Target, a DUF2170 family protein from Roseibium sp. RKSG952: MTTVSTPWAAQTLKTAIESCEDLLPGEFTCEALGESALEVTVEAAGDLKLYVGITGEQIVTSTLLWARDEQENPEGFEATMLRNHKELLPLCALGIKEINGREYYELFGSMSSRSVLASVITEFRTIANNAIEMAKDLHPSKQLAA

Starting design, a 78-residue minibinder: SIKVLDISGNEINFEDLSEDTRRLIREIVERFRGRRYKITVRRDEKTNETVVAVEVDGDVYIYILTPEEVFEIHFRLR

Here is the predicted structure of the unmutated complex.
Amino acid sequence: MTTVSTPWAAQTLKTAIESCEDLLPGEFTCEALGESALEVTVEAAGDLKLYVGITGEQIVTSTLLWARDEQENPEGFEATMLRNHKELLPLCALGIKEINGREYYELFGSMSSRSVLASVITEFRTIANNAIEMAKDLHPSKQLAA
Amino acid sequence: SIKVLDISGNEINFEDLSEDTRRLIREIVERFRGRRYKITVRRDEKTNETVVAVEVDGDVYIYILTPEEVFEIHFRLR
């Protein structure tokens, strides 16, 4: 028998995460927003929000860190990260997003919408851990702390 | 009329949304005028935040309305 994997949608992924026995209690609280968006709350990381887009072939996960203008020596920080983030940020990347005329750092990652649940959980854990580590080590702002 | 859904997929009354949320959604409707889109709204009373998800032509936009700012996250997946 040949099984073709079905791509995730927001509700099916929410249900799978809520049914997963391998998670810590309350590790991820999920809310589906239509068929293509999921909001994930990571309680252990100070209620960090991960925003998830699930469309066609991709799941893209993103979390906001802090405003660029809050960063000491942003040009130097960015150059260091660009040169090293393959090694420093497993399973994700650092980006800059402009919102209402103000720039913010974000962590984001993408994977196939047909990824097995274990891979999706690993991505969420890894992005959340990277965000905590960055906030603690690079920008000790309580607004971004886990 | 502007069709807005809750997280259960049920249509909600646009006029029952906060003024700031209605203003944001009108901007969204104008931005995506002529395209097929679907708007879902979630209010988080604990954080005093409103999340608006827009699904349009295989793209997803997430707007996060806080008392101070609106954040936009765009997922363009081709």

The site lies mainly on target strands, where Leu33, Tyr51, Val60, Leu64, Ile99 and Tyr104 offer nonpolar surface. Target loops at Gly34–Ser36 and Gly56–Glu57 add polar groups. Every structure and binding outcome described here is computed rather than measured.

## Design 1: I62V and F71A

In the starting design, binder Ile62 rests on target Ala37 and Tyr51, and binder Phe71 on target Leu64, Ile99 and Tyr104. The predicted outcome of I62V with F71A is a loss of affinity. The variant cannot be placed reliably on the target. Both substitutions remove nonpolar bulk, a plausible cause, but their effects are not separated.

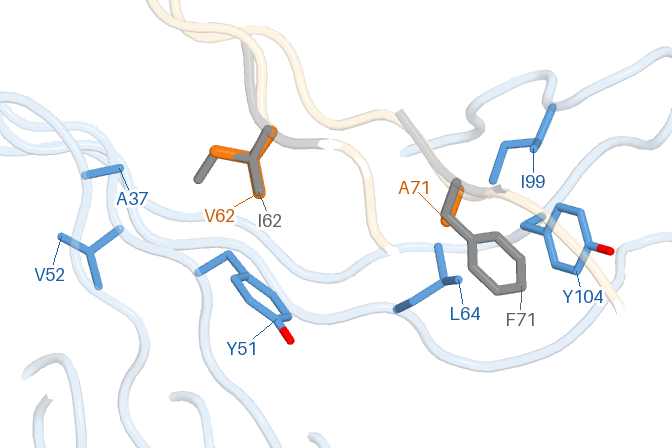
I62V and F71A near target Ala37, Tyr51, Leu64, Ile99 and Tyr104, with old side chains gray, new ones orange and target residues blue. These views use one predicted model apiece and draw its polar contacts as dashes; only those that persist from model to model count as bonds in the text.

## Design 2: R42N

Arg42, on the binder's first strand, touches target Glu31 and Leu33 and forms a salt bridge with Glu39. Predicted binding improves with R42N, which is carried forward. Asn42 retains the Leu33 contact but gives up the others, so the contacts do not readily explain the gain.

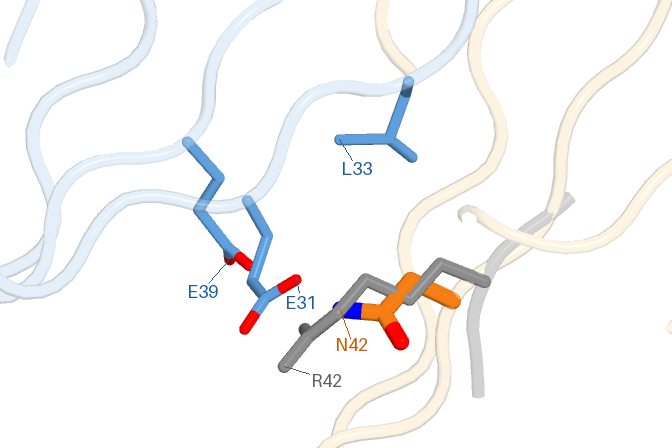
R42N beside target Glu31, Leu33 and Glu39.

## Design 3: E69K

Binder loop residue Glu69 hydrogen-bonds to target Tyr104. Introducing E69K brings a decline in modelled binding. Lys69 keeps the hydrogen bond but puts a positive charge near target Arg102, and repulsion is the likely cost.

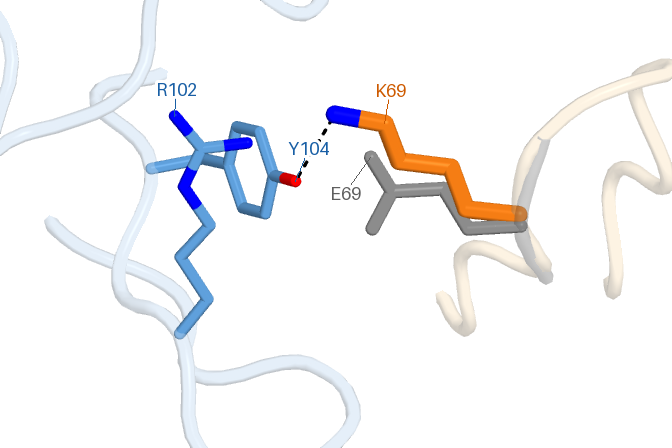
E69K beside target Arg102 and Tyr104.

## Design 4: F71Y

Phe71, on the binder's fourth strand, covers target Leu64, Ile99 and Tyr104. With F71Y, the binder is expected to hold the target about as tightly as the running best, and Phe71 stays. Tyrosine meets the same residues, suggesting that the ring does the work and the hydroxyl adds little.

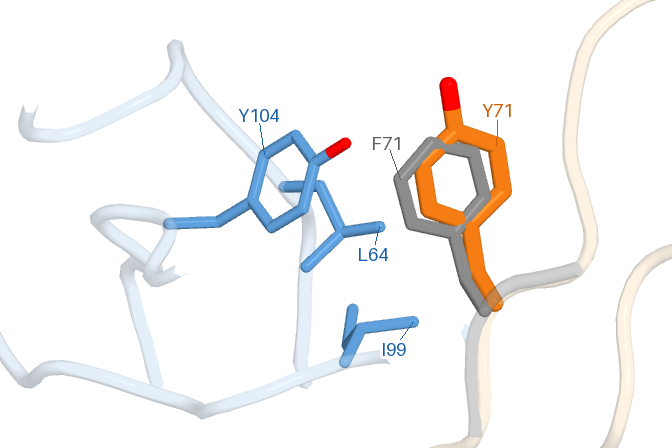
F71Y with target Leu64, Ile99 and Tyr104.

## Design 5: E55N and I64L

Binder Glu55, on the second strand, lies against target Gly34 and Ser36, hydrogen-bonding to the Glu35 and Ser36 backbone and the Ser36 side chain. Binder Ile64 contacts target Tyr51. Between the running best and the variant with E55N and I64L, the prediction favors the running best. Asn55 still bonds to Ser36 but loses the backbone bonds, while Leu64 only grazes Tyr51. Either loss could be responsible.

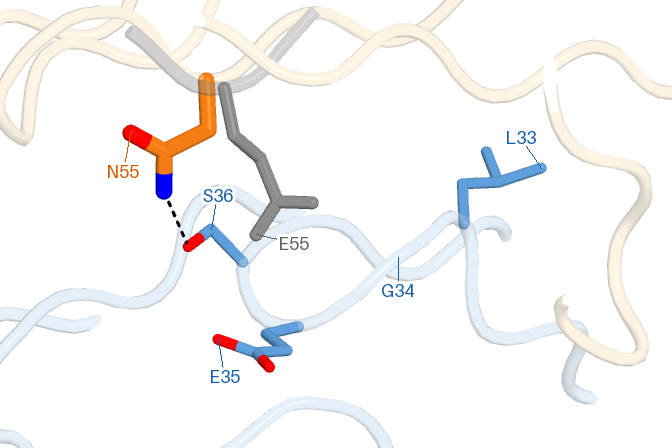
E55N beside target Leu33, Gly34, Glu35 and Ser36.

## Design 6: E49D and R78Y

Binder loop residue Glu49 brushes target Lys49 and Tyr51, and the binder's terminal Arg78 scarcely reaches target Glu57 and Gln58. For E49D with R78Y, the predicted outcome is a gain of affinity, and both enter the running best.

Asp49 has no lasting contact, whereas Tyr78 lies against target Glu57 and Gln58 and pairs its backbone with those of Thr55 and Glu57. Backbone hydrogen bonds also appear from binder Glu72 to target Lys97 and from binder Arg76 to target Thr55, although binder Val51 leaves target Leu33. Better anchoring of the binder's tail probably accounts for the gain.

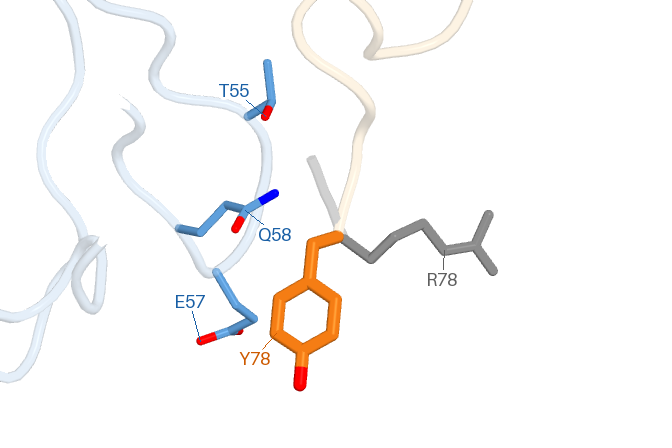
R78Y beside target Thr55, Glu57 and Gln58.

## Design 7: A53G and E72R

Binder Ala53 sits on target Leu33, and the backbone of binder Glu72 bonds to target Lys97. In predicted binding, the variant with A53G and E72R is severely impaired. No dependable complex emerges. Glycine may loosen the second strand, or the charge reversal may be unfavorable near Lys97.

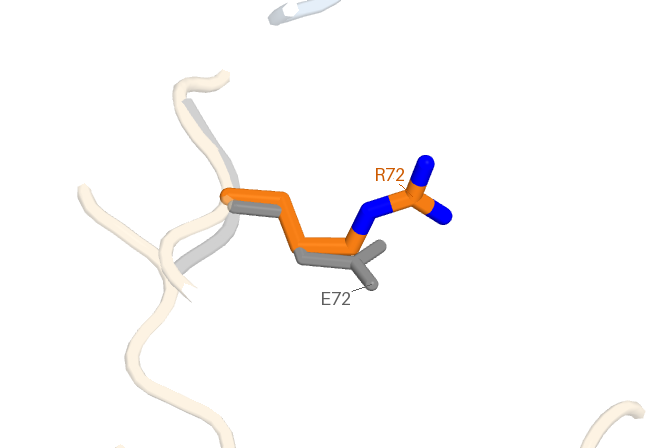
E72R, with no target residue near enough to be drawn.

## Design 8: D59E and E69Q

Binder Asp59, on the third strand, skims target Thr55, while binder Glu69 bonds to target Tyr104. Introducing D59E and E69Q lowers computed binding. Glu59 finds no consistent partner, Gln69 keeps its hydrogen bond, and binder Phe75 loses contact with target Tyr51. Removing negative charge near target Arg102 may contribute, in line with E69K, but D59E cannot be excluded.

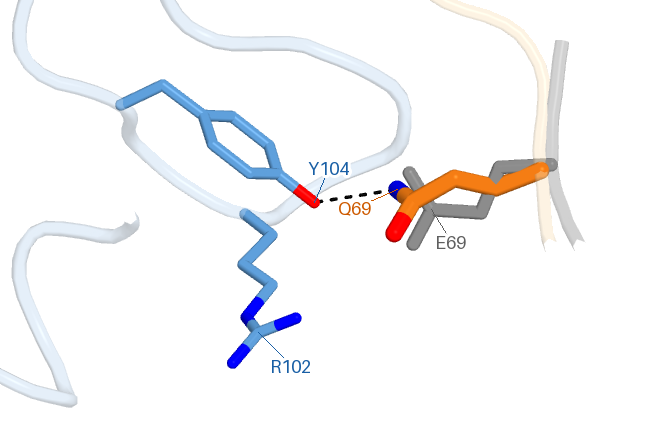
E69Q beside target Arg102 and Tyr104.

## Design 9: N42G and D44Y

Binder Asn42 now makes only marginal contact with target Glu31, Leu33 and Glu39, and binder loop residue Asp44 forms a salt bridge with target Lys49. With N42G and D44Y, the design is predicted to bind far more loosely. Its position on the target is uncertain. Loss of the acidic partner for Lys49 and a flexible glycine within a strand are both possible causes.

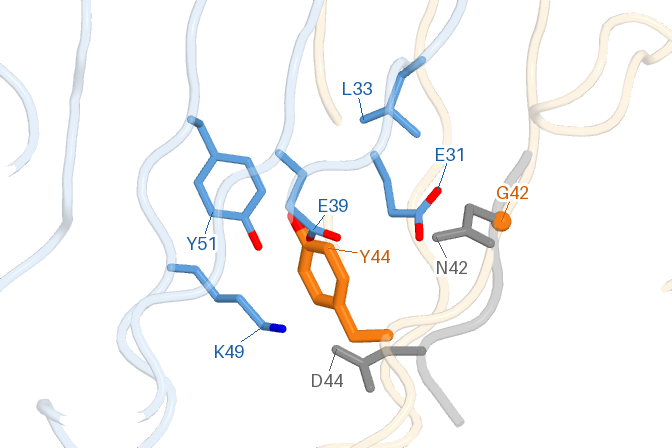
D44Y and N42G overlaid on the earlier design's pose, near target Glu31, Leu33, Glu39, Lys49 and Tyr51.

## Design 10: K38D

Lys38, on the binder's first strand, lightly touches target Glu35. Of the running best and the K38D variant, the better predicted binder is the running best. Asp38 makes no persistent contact, and binder Glu55 loses its bond to the target Glu35 backbone. An added acid may repel this already acidic loop.

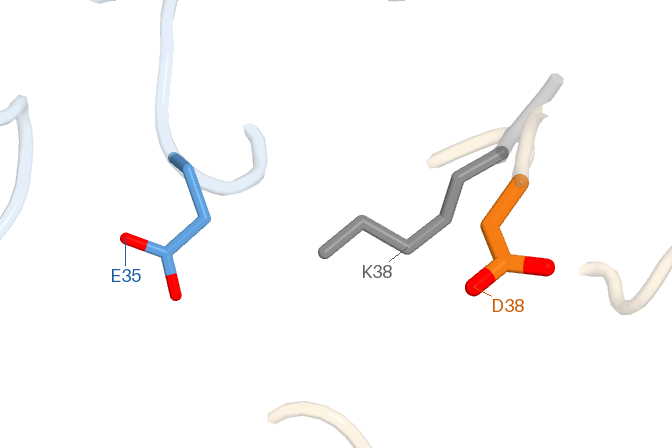
K38D near target Glu35.

## Design 11: D44L and V70R

Binder Asp44 pairs with target Lys49, and the backbone of binder Val70 bonds to target Asn100. The predicted outcome of D44L with V70R is a large loss of affinity. No reliable binding mode is found. As in Design 9, the Asp44 carboxylate is gone, which hints that it matters, though neither design changes it alone.

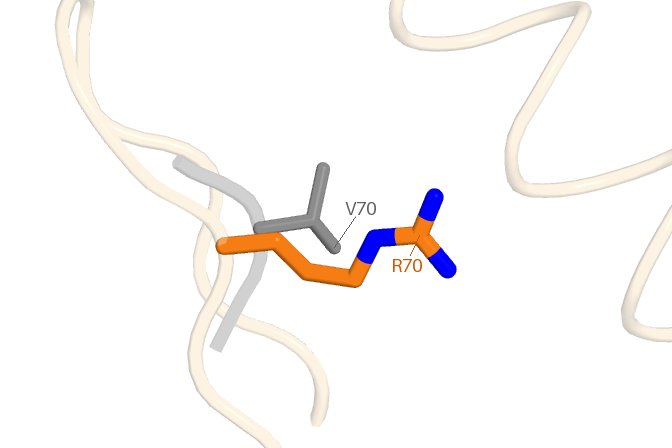
V70R, with no target residue within drawing range.

## Design 12: A53V and Y78R

Binder Ala53 contacts target Leu33, while binder Tyr78 engages target Thr55, Glu57 and Gln58. Modelled binding is greatly impaired by A53V with Y78R. Val53 keeps Leu33 and adds target Ala37, but Arg78 has no stable contact, and the backbone bonds of binder Glu72 and Arg76 disappear. Release of the tail seems the likelier cause.

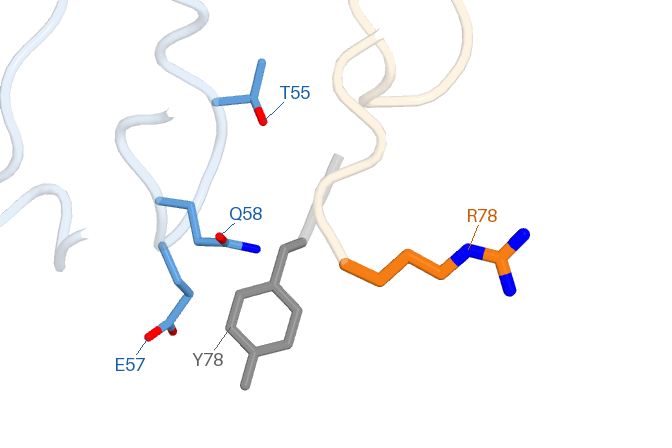
Y78R beside target Thr55, Glu57 and Gln58.

## Design 13: F75V and Y78R

Phe75, on the binder's fourth strand, spans target Tyr51, Val52, Gly53, Val60 and Ser62, and binder Tyr78 holds the target loop around Glu57. Introducing F75V and Y78R brings a steep decline in predicted binding. Val75 reaches only target Gly53, Thr55 and Val60, and Arg78 again disengages. Valine probably covers this surface less well, but its share of the loss is unknown.

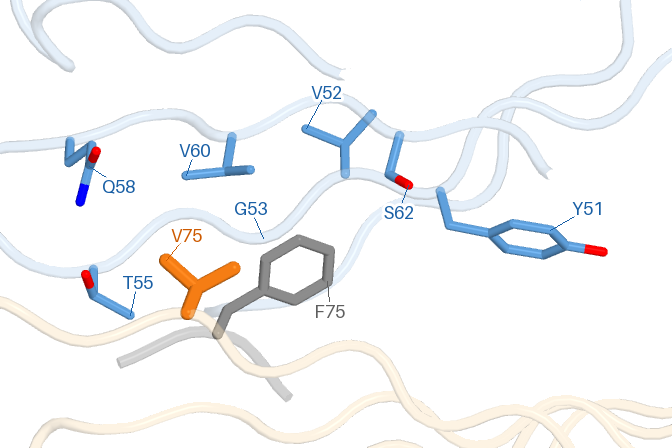
F75V with target Tyr51, Val52, Gly53, Thr55, Val60 and Ser62.

## Design 14: V51M and F71M

Binder Val51, on the second strand, is just within reach of target Leu33, Glu39 and Tyr51, and binder Phe71 covers target Leu64, Ile99 and Tyr104. With V51M and F71M, the design is expected to bind much more weakly. Met51 settles against Leu33 and Glu39, while Met71 keeps Leu64 and Ile99 but loses Tyr104. The missing ring may matter, as may the cost of ordering two flexible side chains.

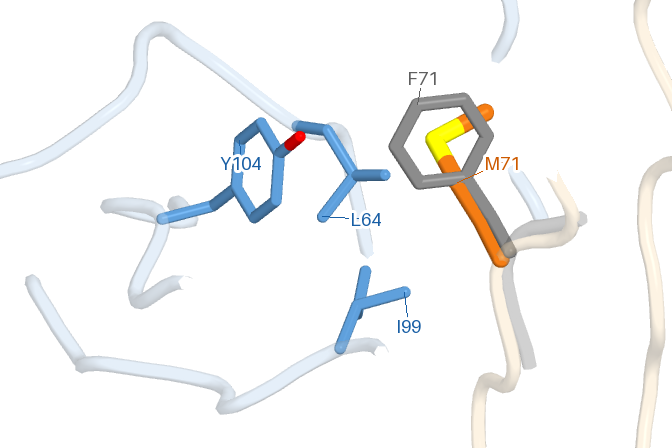
F71M with target Leu64, Ile99 and Tyr104.

## Design 15: Y78R

Binder Tyr78 rests on target Glu57 and Gln58 and shares backbone bonds with Thr55 and Glu57. Between the running best and the Y78R variant, the running best is by far the better predicted binder. Arg78 hardly meets the loop, and binder Glu72 and Arg76 lose their backbone bonds. This single substitution isolates position 78 and suggests that the ring holds the tail where its backbone can pair with the target.

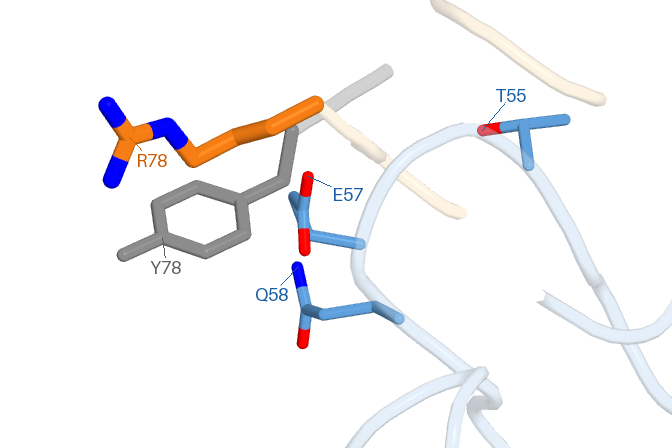
Y78R near target Thr55, Glu57 and Gln58.

## Design 16: F71Q

Binder Phe71 occupies the patch formed by target Leu64, Ile99 and Tyr104. For F71Q, the predicted outcome is a loss of affinity. Gln71 retains only Ile99, and binder Glu69 loses its bond to target Tyr104. A polar amide appears to be a poor replacement for a ring on this nonpolar surface.

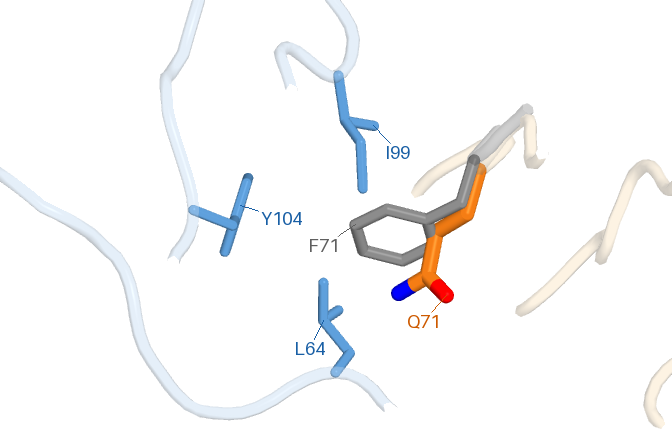
F71Q with target Leu64, Ile99 and Tyr104.

## Design 17: E55Q and F71Y

Binder Glu55 hydrogen-bonds to the target's Gly34–Ser36 loop, and binder Phe71 contacts target Leu64, Ile99 and Tyr104. Computed binding is impaired with E55Q and F71Y. Tyr71 preserves the ring's contacts, but Gln55 loses the hydrogen bonds. Because F71Y alone is about neutral in Design 4, E55Q is the likelier cause, perhaps because a carboxylate accepts backbone hydrogen bonds better than an amide.

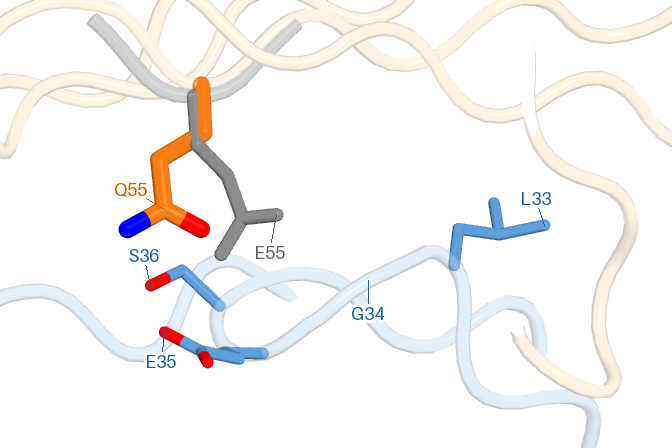
E55Q beside target Leu33, Gly34, Glu35 and Ser36.

## Design 18: I73L and L77H

Binder Ile73, on the fourth strand, touches target Tyr51, and binder Leu77, in the tail, touches target Thr55. Introducing I73L and L77H improves predicted binding, and both are kept. Leu73 extends from Tyr51 to target Leu64 and Lys97, while His77 contacts Thr55 and target Gly56. Broader coverage at either position could explain the gain.

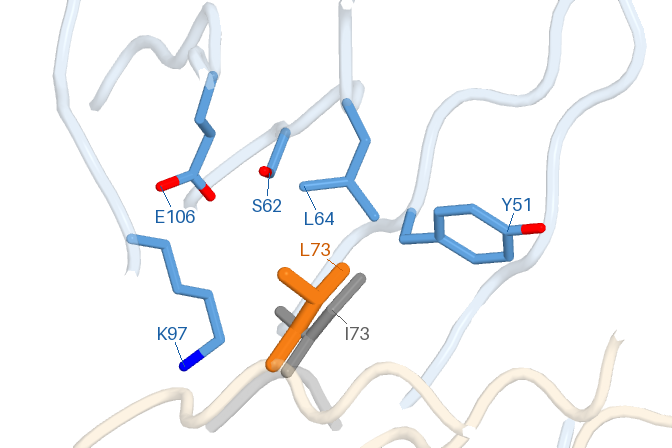
I73L with target Tyr51, Ser62, Leu64, Lys97 and Glu106.

## Final design and target preferences

Design 18 is the best overall and is predicted to bind far better than the starting design. It carries R42N, E49D, I73L, L77H and R78Y.

Final sequence: SIKVLDISGNEINFEDLSEDTRRLIREIVERFRGRRYKITVNRDEKTNDTVVAVEVDGDVYIYILTPEEVFELHFRHY

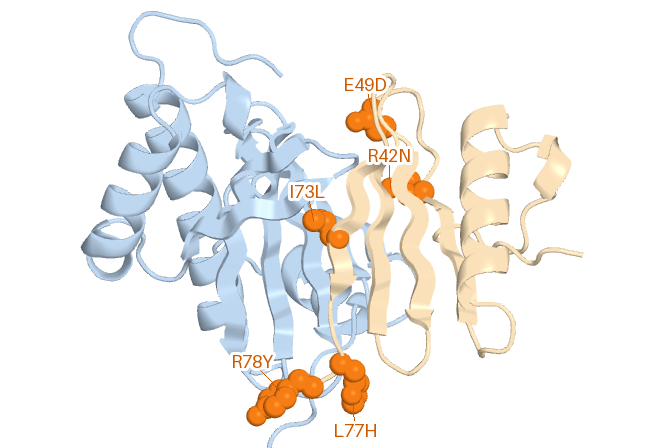
The final complex, with the target pale blue, the binder pale orange and side chains that differ from the start shown as orange spheres.

The predictions favor a nonpolar strand face laid across the target's strands. Binder Thr40, Val51 and Ala53 gather on target Leu33, while binder Ile62, Ile64, Leu73 and Phe75 surround target Tyr51. Binder position 71 does best with phenylalanine or tyrosine against target Leu64, Ile99 and Tyr104. In the binder's tail, Tyr78 is strongly preferred to arginine, apparently because it supports backbone pairing with target Thr55 and Glu57. Binder Leu73 and His77 are supported only as a pair.

Around this core, the predictions favor binder Glu55 for the target's Gly34–Ser36 loop and asparagine over arginine at binder position 42. Less directly, they support binder Asp44 opposite target Lys49 and binder Glu69 near target Arg102. They disfavor like charges, as with lysine at binder position 69 or aspartate at 38, and removal of the rings at 71 and 78. Glycine in the binder's strands and a smaller residue at 75 also fare poorly, although these appear only alongside other substitutions.